A phenylalanine near the C-terminus of toxin CcdB stands out in this binding site, where a strand and a helix of an 85-residue minibinder both meet it. Every structure and binding effect described here is inferred by computation; none has been measured.

Target sequence: MARYDFYRNADGNGYLLDVQSDLLEGLNTRVVIPLMPPQIAPVPGRRLNPTFAIDGKDHVMVTQFISAFTASELSDAEGNLSKHHDDIVAALDMLFQGF

Starting binder: SIFDIQLKRLEVSEKGGFLILKAVFETEDMRLTMTAKAKEKSRFRNLSAKMESKVPDREVQREFAMLALLQLKQIVKEIKEARRN

Folding the sequences together gives this model.
Amino acid sequence: MARYDFYRNADGNGYLLDVQSDLLEGLNTRVVIPLMPPQIAPVPGRRLNPTFAIDGKDHVMVTQFISAFTASELSDAEGNLSKHHDDIVAALDMLFQGF
Amino acid sequence: SIFDIQLKRLEVSEKGGFLILKAVFETEDMRLTMTAKAKEKSRFRNLSAKMESKVPDREVQREFAMLALLQLKQIVKEIKEARRN
């Protein structure tokens, strides 16, 4: 598993995005953020909740629902969003810093 | 861990089936105040945070924040296990 891998969310619709820093790779847990279809996501904030297309469908990164899963709770990665690095870290900065 | 993280303050209350948490984590050079709701399986809702840092590197700040979040998740798990008894 690697930073920005995403996994099917077994508990609901959409995916879970791994945002954990590579320097924390040895941990048994992963910091994840839900990627939700817009129909079930909270109203998105402009920089806090970017939207990404996965398999041709929009998904909202609901950054404020950030959580931690054990590695065993995650299935095989469905893909990787590293091409969206700048938007993902801007959302994390918005969550932790407010700008 | 790559930081010497200390939990300096923890406030916990319960409202409408959620745990409401306010926690302050510190290193020598950084302080992170987090407020969160937690419901089932120690998942957070509406996490908000305020970072105060002498370290300008945003990646270092994010790493600290992620470690603090993992500690907060473990605290929630322990609270819920204790309240089950």
């Amino acid at each position: 598993m690697a930073r920005y891998d995403f996994y099917r969310n077994a508990d609901g619709n959409g995916y879970l995005l791994d945002v954990q820093s590579d320097l924390l790779e040895g941990l048994n847990t992963r910091v994840v953020i839900p990627l939700m279809p817009p129909q079930i996501a909270p109203v998105p904030g402009r920089r806090l909740n970017p939207t990404f297309a996965i398999d041709g469908k929009d998904h909202v990164m609901v950054t404020q629902f950030i959580s931690a899963f054990t590695a065993s709770e995650l299935s095989d990665a469905e893909g990787n969003l590293s091409k969206h690095h700048d938007d993902i870290v801007a959302a994390l900065d918005m969550l932790f810093q407010g700008f | 861990s790559i930081f010497d993280i200390q939990l300096k303050r923890l406030e916990v209350s319960e409202k409408g089936g959620f745990l409401i948490l306010k926690a302050v984590f510190e290193t020598e050079d950084m302080r992170l105040t987090m407020t969160a709701k937690a419901k089932e399986k120690s998942r957070f809702r509406n996490l908000s945070a305020k970072m105060e840092s002498k370290v300008p590197d945003r990646e270092v700040q994010r790493e600290f924040a992620m470690l603090a979040l993992l500690q907060l998740k473990q605290i929630v798990k322990e609270i819920k296990e204790a309240r089950r008894n």

That target residue is Phe96. The binder's fourth strand makes backbone hydrogen bonds to it and to target Gln64, while the binder's helix runs from target Arg3 and Asp93 past Leu23, Leu24 and Val31 to Ala68. Each candidate is built on, and compared with, the baseline, meaning the best design so far.

The swap I2M leaves computed binding about level. Binder Ile2, in a loop, only grazes target Leu23, and methionine finds no lasting partner. Binder Glu63 also loses its hydrogen bond to target Ser21, at no evident cost. The baseline keeps Ile2.

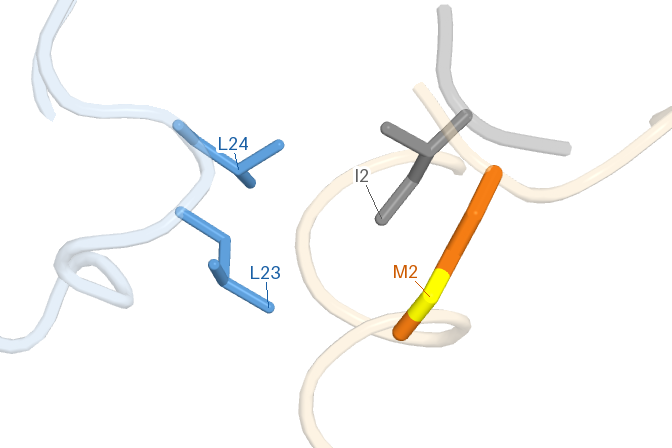
I2M with target Leu23 and Leu24; close-ups show the old side chain in gray, the new one in orange and target residues in blue. Throughout, dashed lines are the polar contacts of just the one model drawn; some don't hold up in repeat predictions, and the text doesn't count them.

With L47F, the modelled interface is essentially unchanged. On the fourth strand, both residues bond through the backbone to target Gln64 and lie against Ile66 and Leu95. The ring also reaches target Phe96, but binder Asn46 loses its backbone bond to Gln64, so gain and loss may cancel. Leu47 stays.

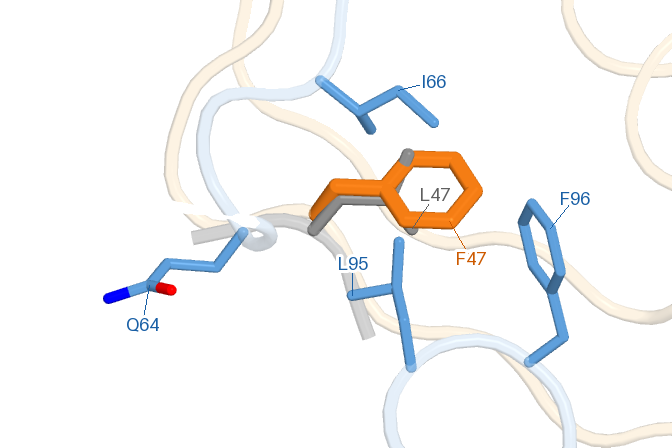
L47F with target Gln64, Ile66, Leu95 and Phe96.

M66Q makes the modelled interaction far weaker. From the helix, binder Met66 nestles among target Val19, Gln20, Ser21 and Val31; with glutamine, the binder cannot be placed reliably. The side chains are similar in length, so the likely problem is burying a polar amide against the valines. The swap is dropped.

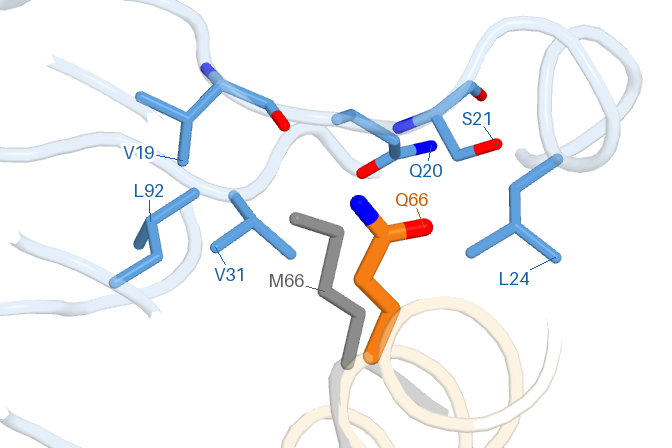
M66Q, laid onto the baseline pose, with target Val19, Gln20, Ser21, Leu24, Val31 and Leu92.

With L70M, computed binding goes up. Binder Leu70, a helical turn beyond Met66, rests on target Val31. Methionine keeps that contact and adds target Leu27, suggesting that an unbranched, flexible chain fits this spot more easily than leucine. This candidate becomes the baseline.

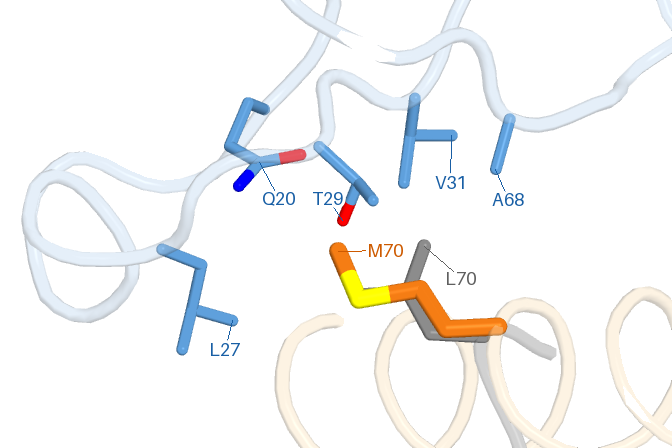
L70M with target Gln20, Leu27, Thr29, Val31 and Ala68.

N46Y and L47Q come together, and the modelled interface deteriorates sharply. In the baseline, both strand residues make backbone bonds to target Gln64, and Leu47 sits against target Ile66 and Leu95. The candidate has no dependable bound arrangement. A polar glutamine may suit that hydrophobic patch poorly, but its effect cannot be separated from the tyrosine's. Neither is kept.

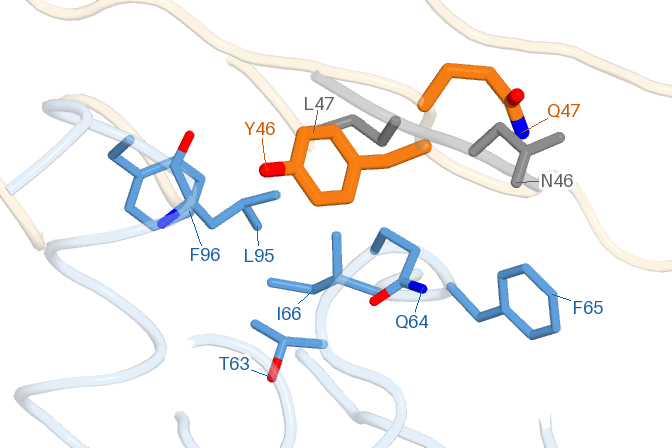
N46Y and L47Q, laid onto the baseline pose, with target Thr63, Gln64, Phe65, Ile66, Leu95 and Phe96.

E63A makes the modelled interaction much stronger. In the baseline helix, Glu63 leans on target Leu23, whereas alanine contacts both Leu23 and Leu24. Removing a carboxylate from beside these leucines plausibly lowers the cost of shedding water, and alanine also favors a helix. Elsewhere, binder Ile2 and Glu59 settle against Leu23, and binder Ala49 gains a backbone bond to target Gly98. Binder Arg58 and Arg62 let go of target Phe99 and Leu92, respectively. Ala63 joins Met70 in the baseline.

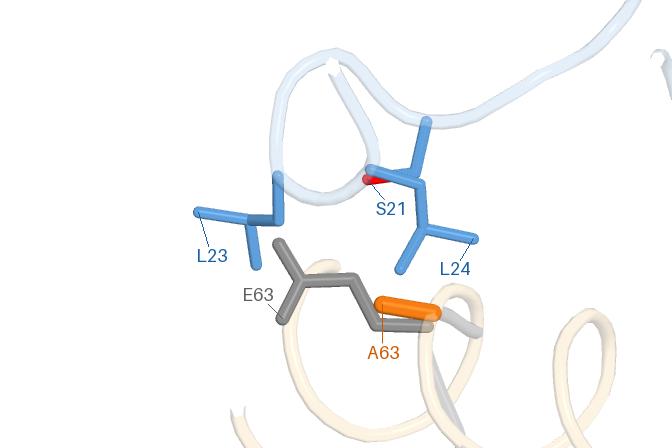
E63A with target Ser21, Leu23 and Leu24.

The next candidate pairs R45P with K73I, and the modelled interface improves. Loop residue Arg45 only brushes target Gln64 and Phe65; proline extends that light touch to Ile66 and Ser67. On the helix, Lys73 lies against target Ala68 and bonds to its backbone, while isoleucine gives up the bond and covers both Ser67 and Ala68.

Binder Phe3 now meets target Leu24, binder Met34 meets target Phe96, and binder Arg43 gains a backbone hydrogen bond to target Ser67 while losing its salt bridge to Asp11. Binder Ile2 leaves target Leu23, and binder Asn46 loses its backbone bond to target Gln64. A stiffer loop, better nonpolar packing or both could be responsible, and the two swaps carry forward together.

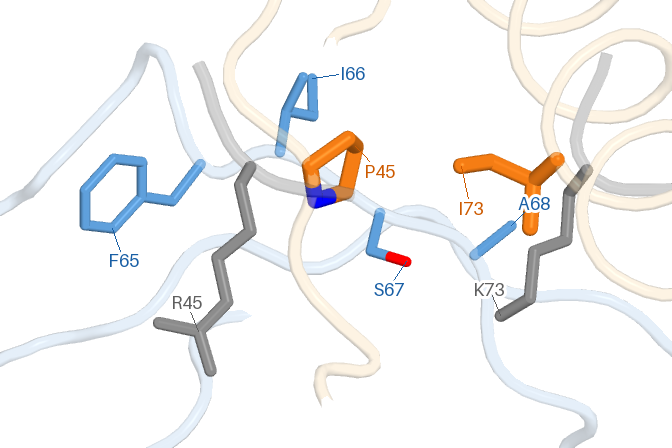
R45P and K73I with target Phe65, Ile66, Ser67 and Ala68.

Computed binding holds steady with R43N. Asparagine preserves this loop position's backbone bond to target Ser67 and its contact with Phe69, but lacks the arginine's current salt bridge to target Glu73, which therefore looks dispensable. Binder Ile2 regains target Leu23, while binder Phe3 and Met34 lose their contacts. Arg43 remains.

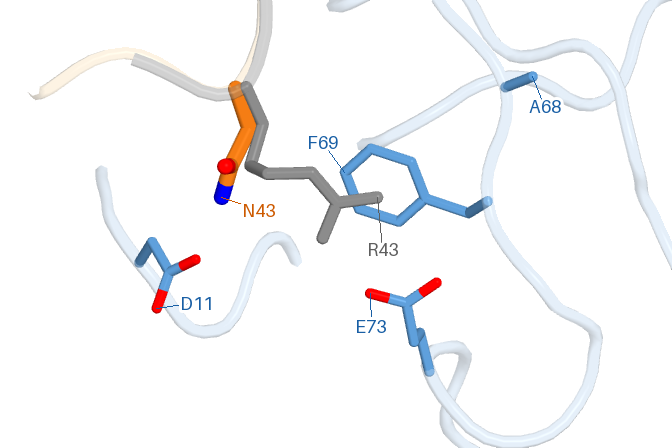
R43N with target Asp11, Ala68, Phe69 and Glu73.

N46I has little effect on the modelled interaction. Either residue on the strand rests against target Phe65, so the extra hydrophobicity finds no new partner. Binder Met34 slips off target Phe96, and the baseline stands.

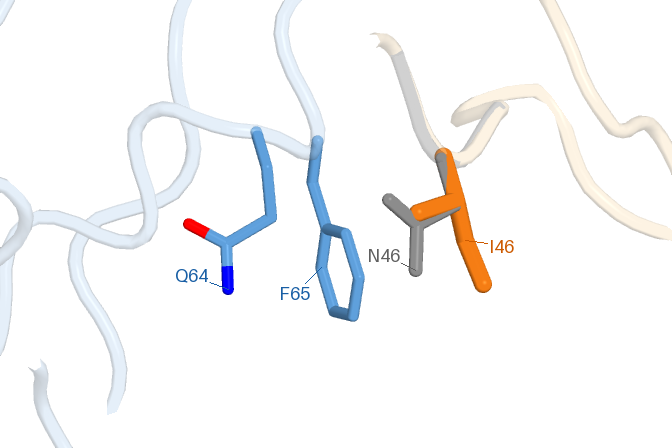
N46I with target Gln64 and Phe65.

When M51W is combined with A65R, computed binding goes down steeply. Strand residue Met51 makes a backbone bond to target Phe96 and lies along Gln97; tryptophan merely skims both. On the helix, Ala65 sits against Phe96, and arginine keeps that contact while adding a salt bridge to target Asp93. Binder Leu32 and Leu47 now touch Phe96 as Met34 leaves it. The backbone bond from binder Ala49 to target Gly98 disappears, as does the contact of binder Arg58 with Gln97. Added bulk may pry the strand from the target's tail, though neither swap is tested alone. Both are discarded.

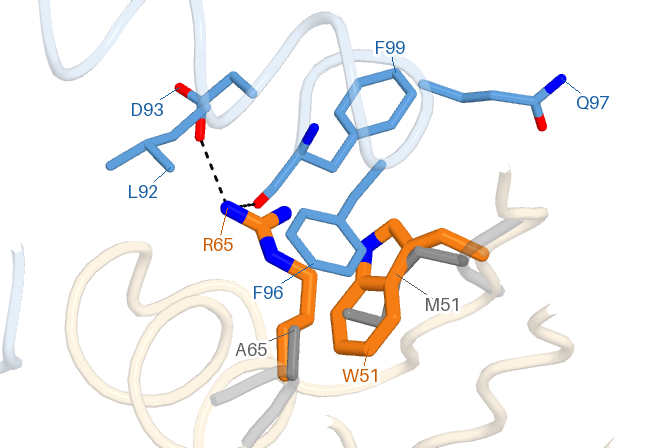
M51W and A65R with target Leu92, Asp93, Phe96, Gln97 and Phe99.

After F3W, the modelled interface is about as good as before. Loop residue Phe3 touches target Leu24, and the larger indole also reaches Leu27. The contacts do not explain why this brings no benefit. Phe3 is retained.

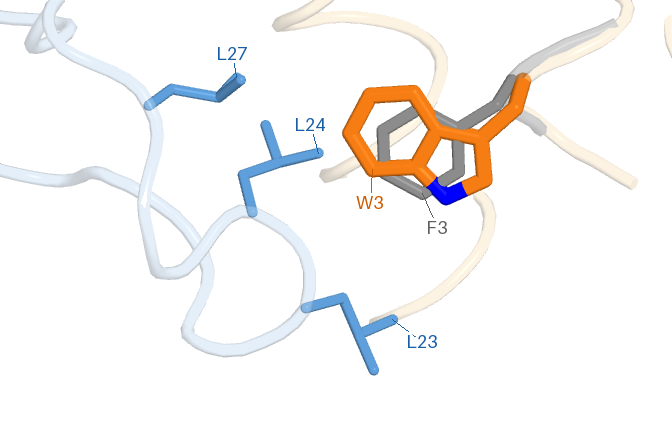
F3W with target Leu23, Leu24 and Leu27.

K50D scarcely moves computed binding. Strand residue Lys50 has only glancing contact with target Phe96, Gln97 and Gly98, and aspartate with Phe96 and Gln97, which may be why reversing the charge is tolerated. Binder Met34 parts from Phe96, and binder Met51 and Arg58 from Gln97. The swap is not adopted.

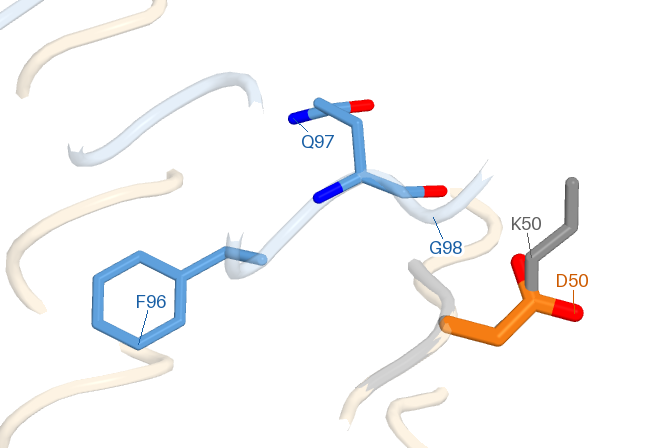
K50D with target Phe96, Gln97 and Gly98.

At the same position, K50H gives a modelled interaction of similar strength to the baseline. Histidine replaces lysine's faint contacts with a hydrogen bond to the backbone of target Gln97, perhaps worth little more than a bond to water. Lys50 stays.

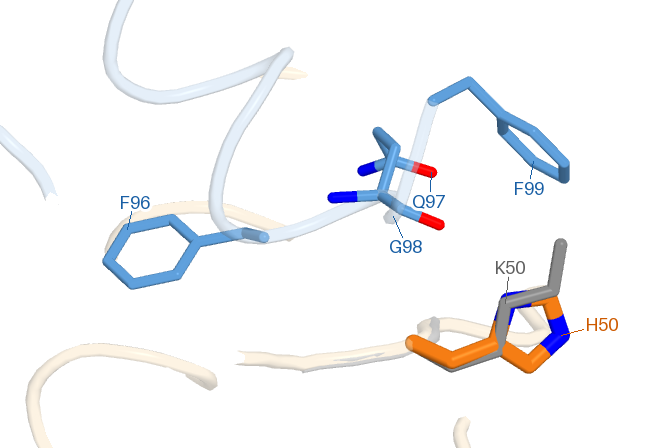
K50H with target Phe96, Gln97, Gly98 and Phe99.

For N46L, computed binding is about the same. Leucine keeps asparagine's contact with target Phe65 and adds Gln64, while binder Met34 loses target Phe96. As with isoleucine, a nonpolar side chain seems to offer no advantage here, and Asn46 remains.

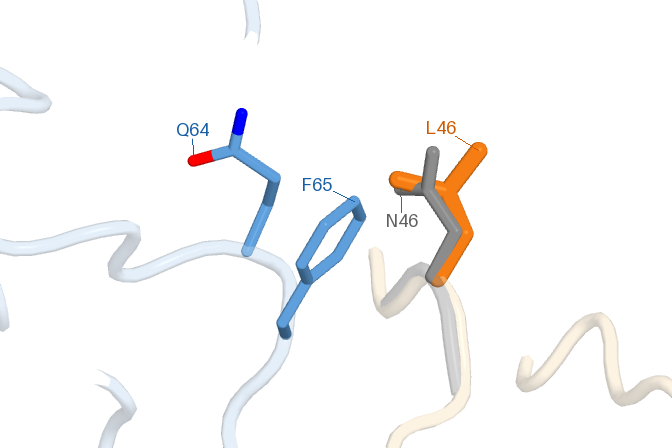
N46L with target Gln64 and Phe65.

Pairing K50H with Q61T leaves the modelled interface on a par with the baseline. This time histidine only grazes target Phe96. On the helix, threonine makes a hydrogen bond to target Gln97 as Gln61 does, so a shorter polar group appears sufficient. Binder Arg58 gains target Phe99, binder Met34 and Met66 lose Phe96, and binder Ala49 loses its bond to target Gly98. Neither swap goes forward.

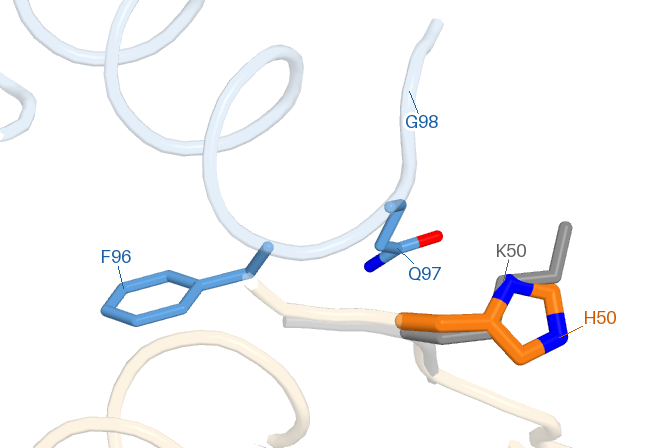
K50H with target Phe96, Gln97 and Gly98.

M34V makes no appreciable difference to the modelled interaction. Met34 reaches target Phe96 from the third strand, while the shorter valine has no persistent target contact. This contact also vanishes in several other neutral candidates, so it probably contributes little. The baseline keeps Met34.

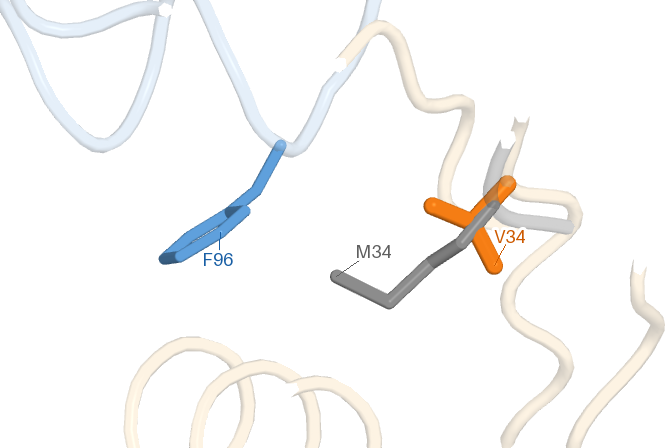
M34V with target Phe96.

With M70A, computed binding stays roughly where it is. In the current helix, Met70 spans target Leu27, Thr29 and Val31, whereas alanine just skims Thr29 and Ala68. Binder Leu67 shifts from target Leu24 to Leu27, and binder Met66 and Met34 lose target Leu24 and Phe96, respectively. Leu67 may be compensating, but side-chain reach alone evidently cannot explain the earlier gain from L70M. Met70 stays.

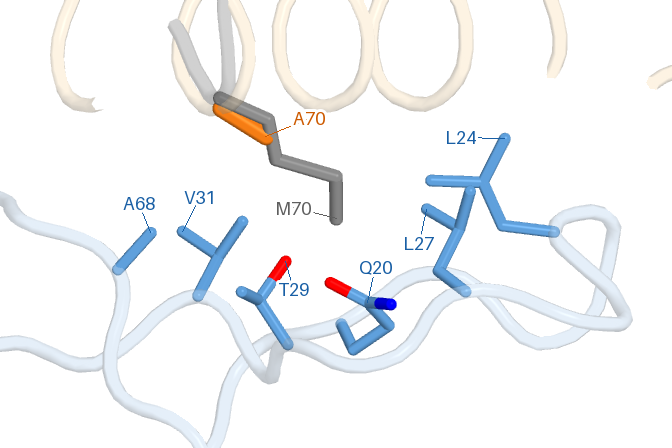
M70A with target Gln20, Leu24, Leu27, Thr29, Val31 and Ala68.

The best design overall carries R45P, E63A, L70M and K73I. Its modelled interaction is far stronger than that of the start, and its interface is predicted with confidence.

Final binder: SIFDIQLKRLEVSEKGGFLILKAVFETEDMRLTMTAKAKEKSRFPNLSAKMESKVPDREVQRAFAMLALMQLIQIVKEIKEARRN

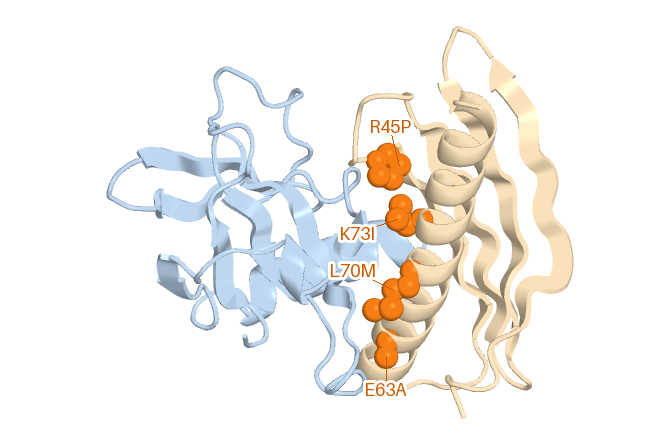
The whole final complex, with the target in pale blue, the binder in pale orange and side chains that differ from the start as orange spheres.

Against CcdB, the predictions favor a helix with a nonpolar face beside a strand that pairs with the target's backbone. On the binder's helix, that means Met66 among target Val19, Val31 and Phe96, and a small, uncharged Ala63 beside target Leu23 and Leu24. Position 70 prefers methionine to leucine, yet accepts alanine in the later baseline. Ile73, over target Ser67 and Ala68, is favored jointly with Pro45. Binder Arg58 and Arg62 pair with target Asp93, binder Glu59 pairs with target Arg3, and binder Phe44 lies among target Leu16, Pro34, Phe65 and Phe69, though no swap tests these.

On the strand, the predictions favor a hydrophobic leucine or phenylalanine at position 47, with backbone bonds from binder Leu47 to target Gln64 and from binder Met51 to target Phe96. Binder positions 2, 3, 34, 43, 46 and 50 tolerate the single swaps tried, without predicted gain. The changes to avoid are a polar glutamine at 66, glutamine at 47 together with tyrosine at 46, and the bulky combination of tryptophan at 51 and arginine at 65 around target Phe96.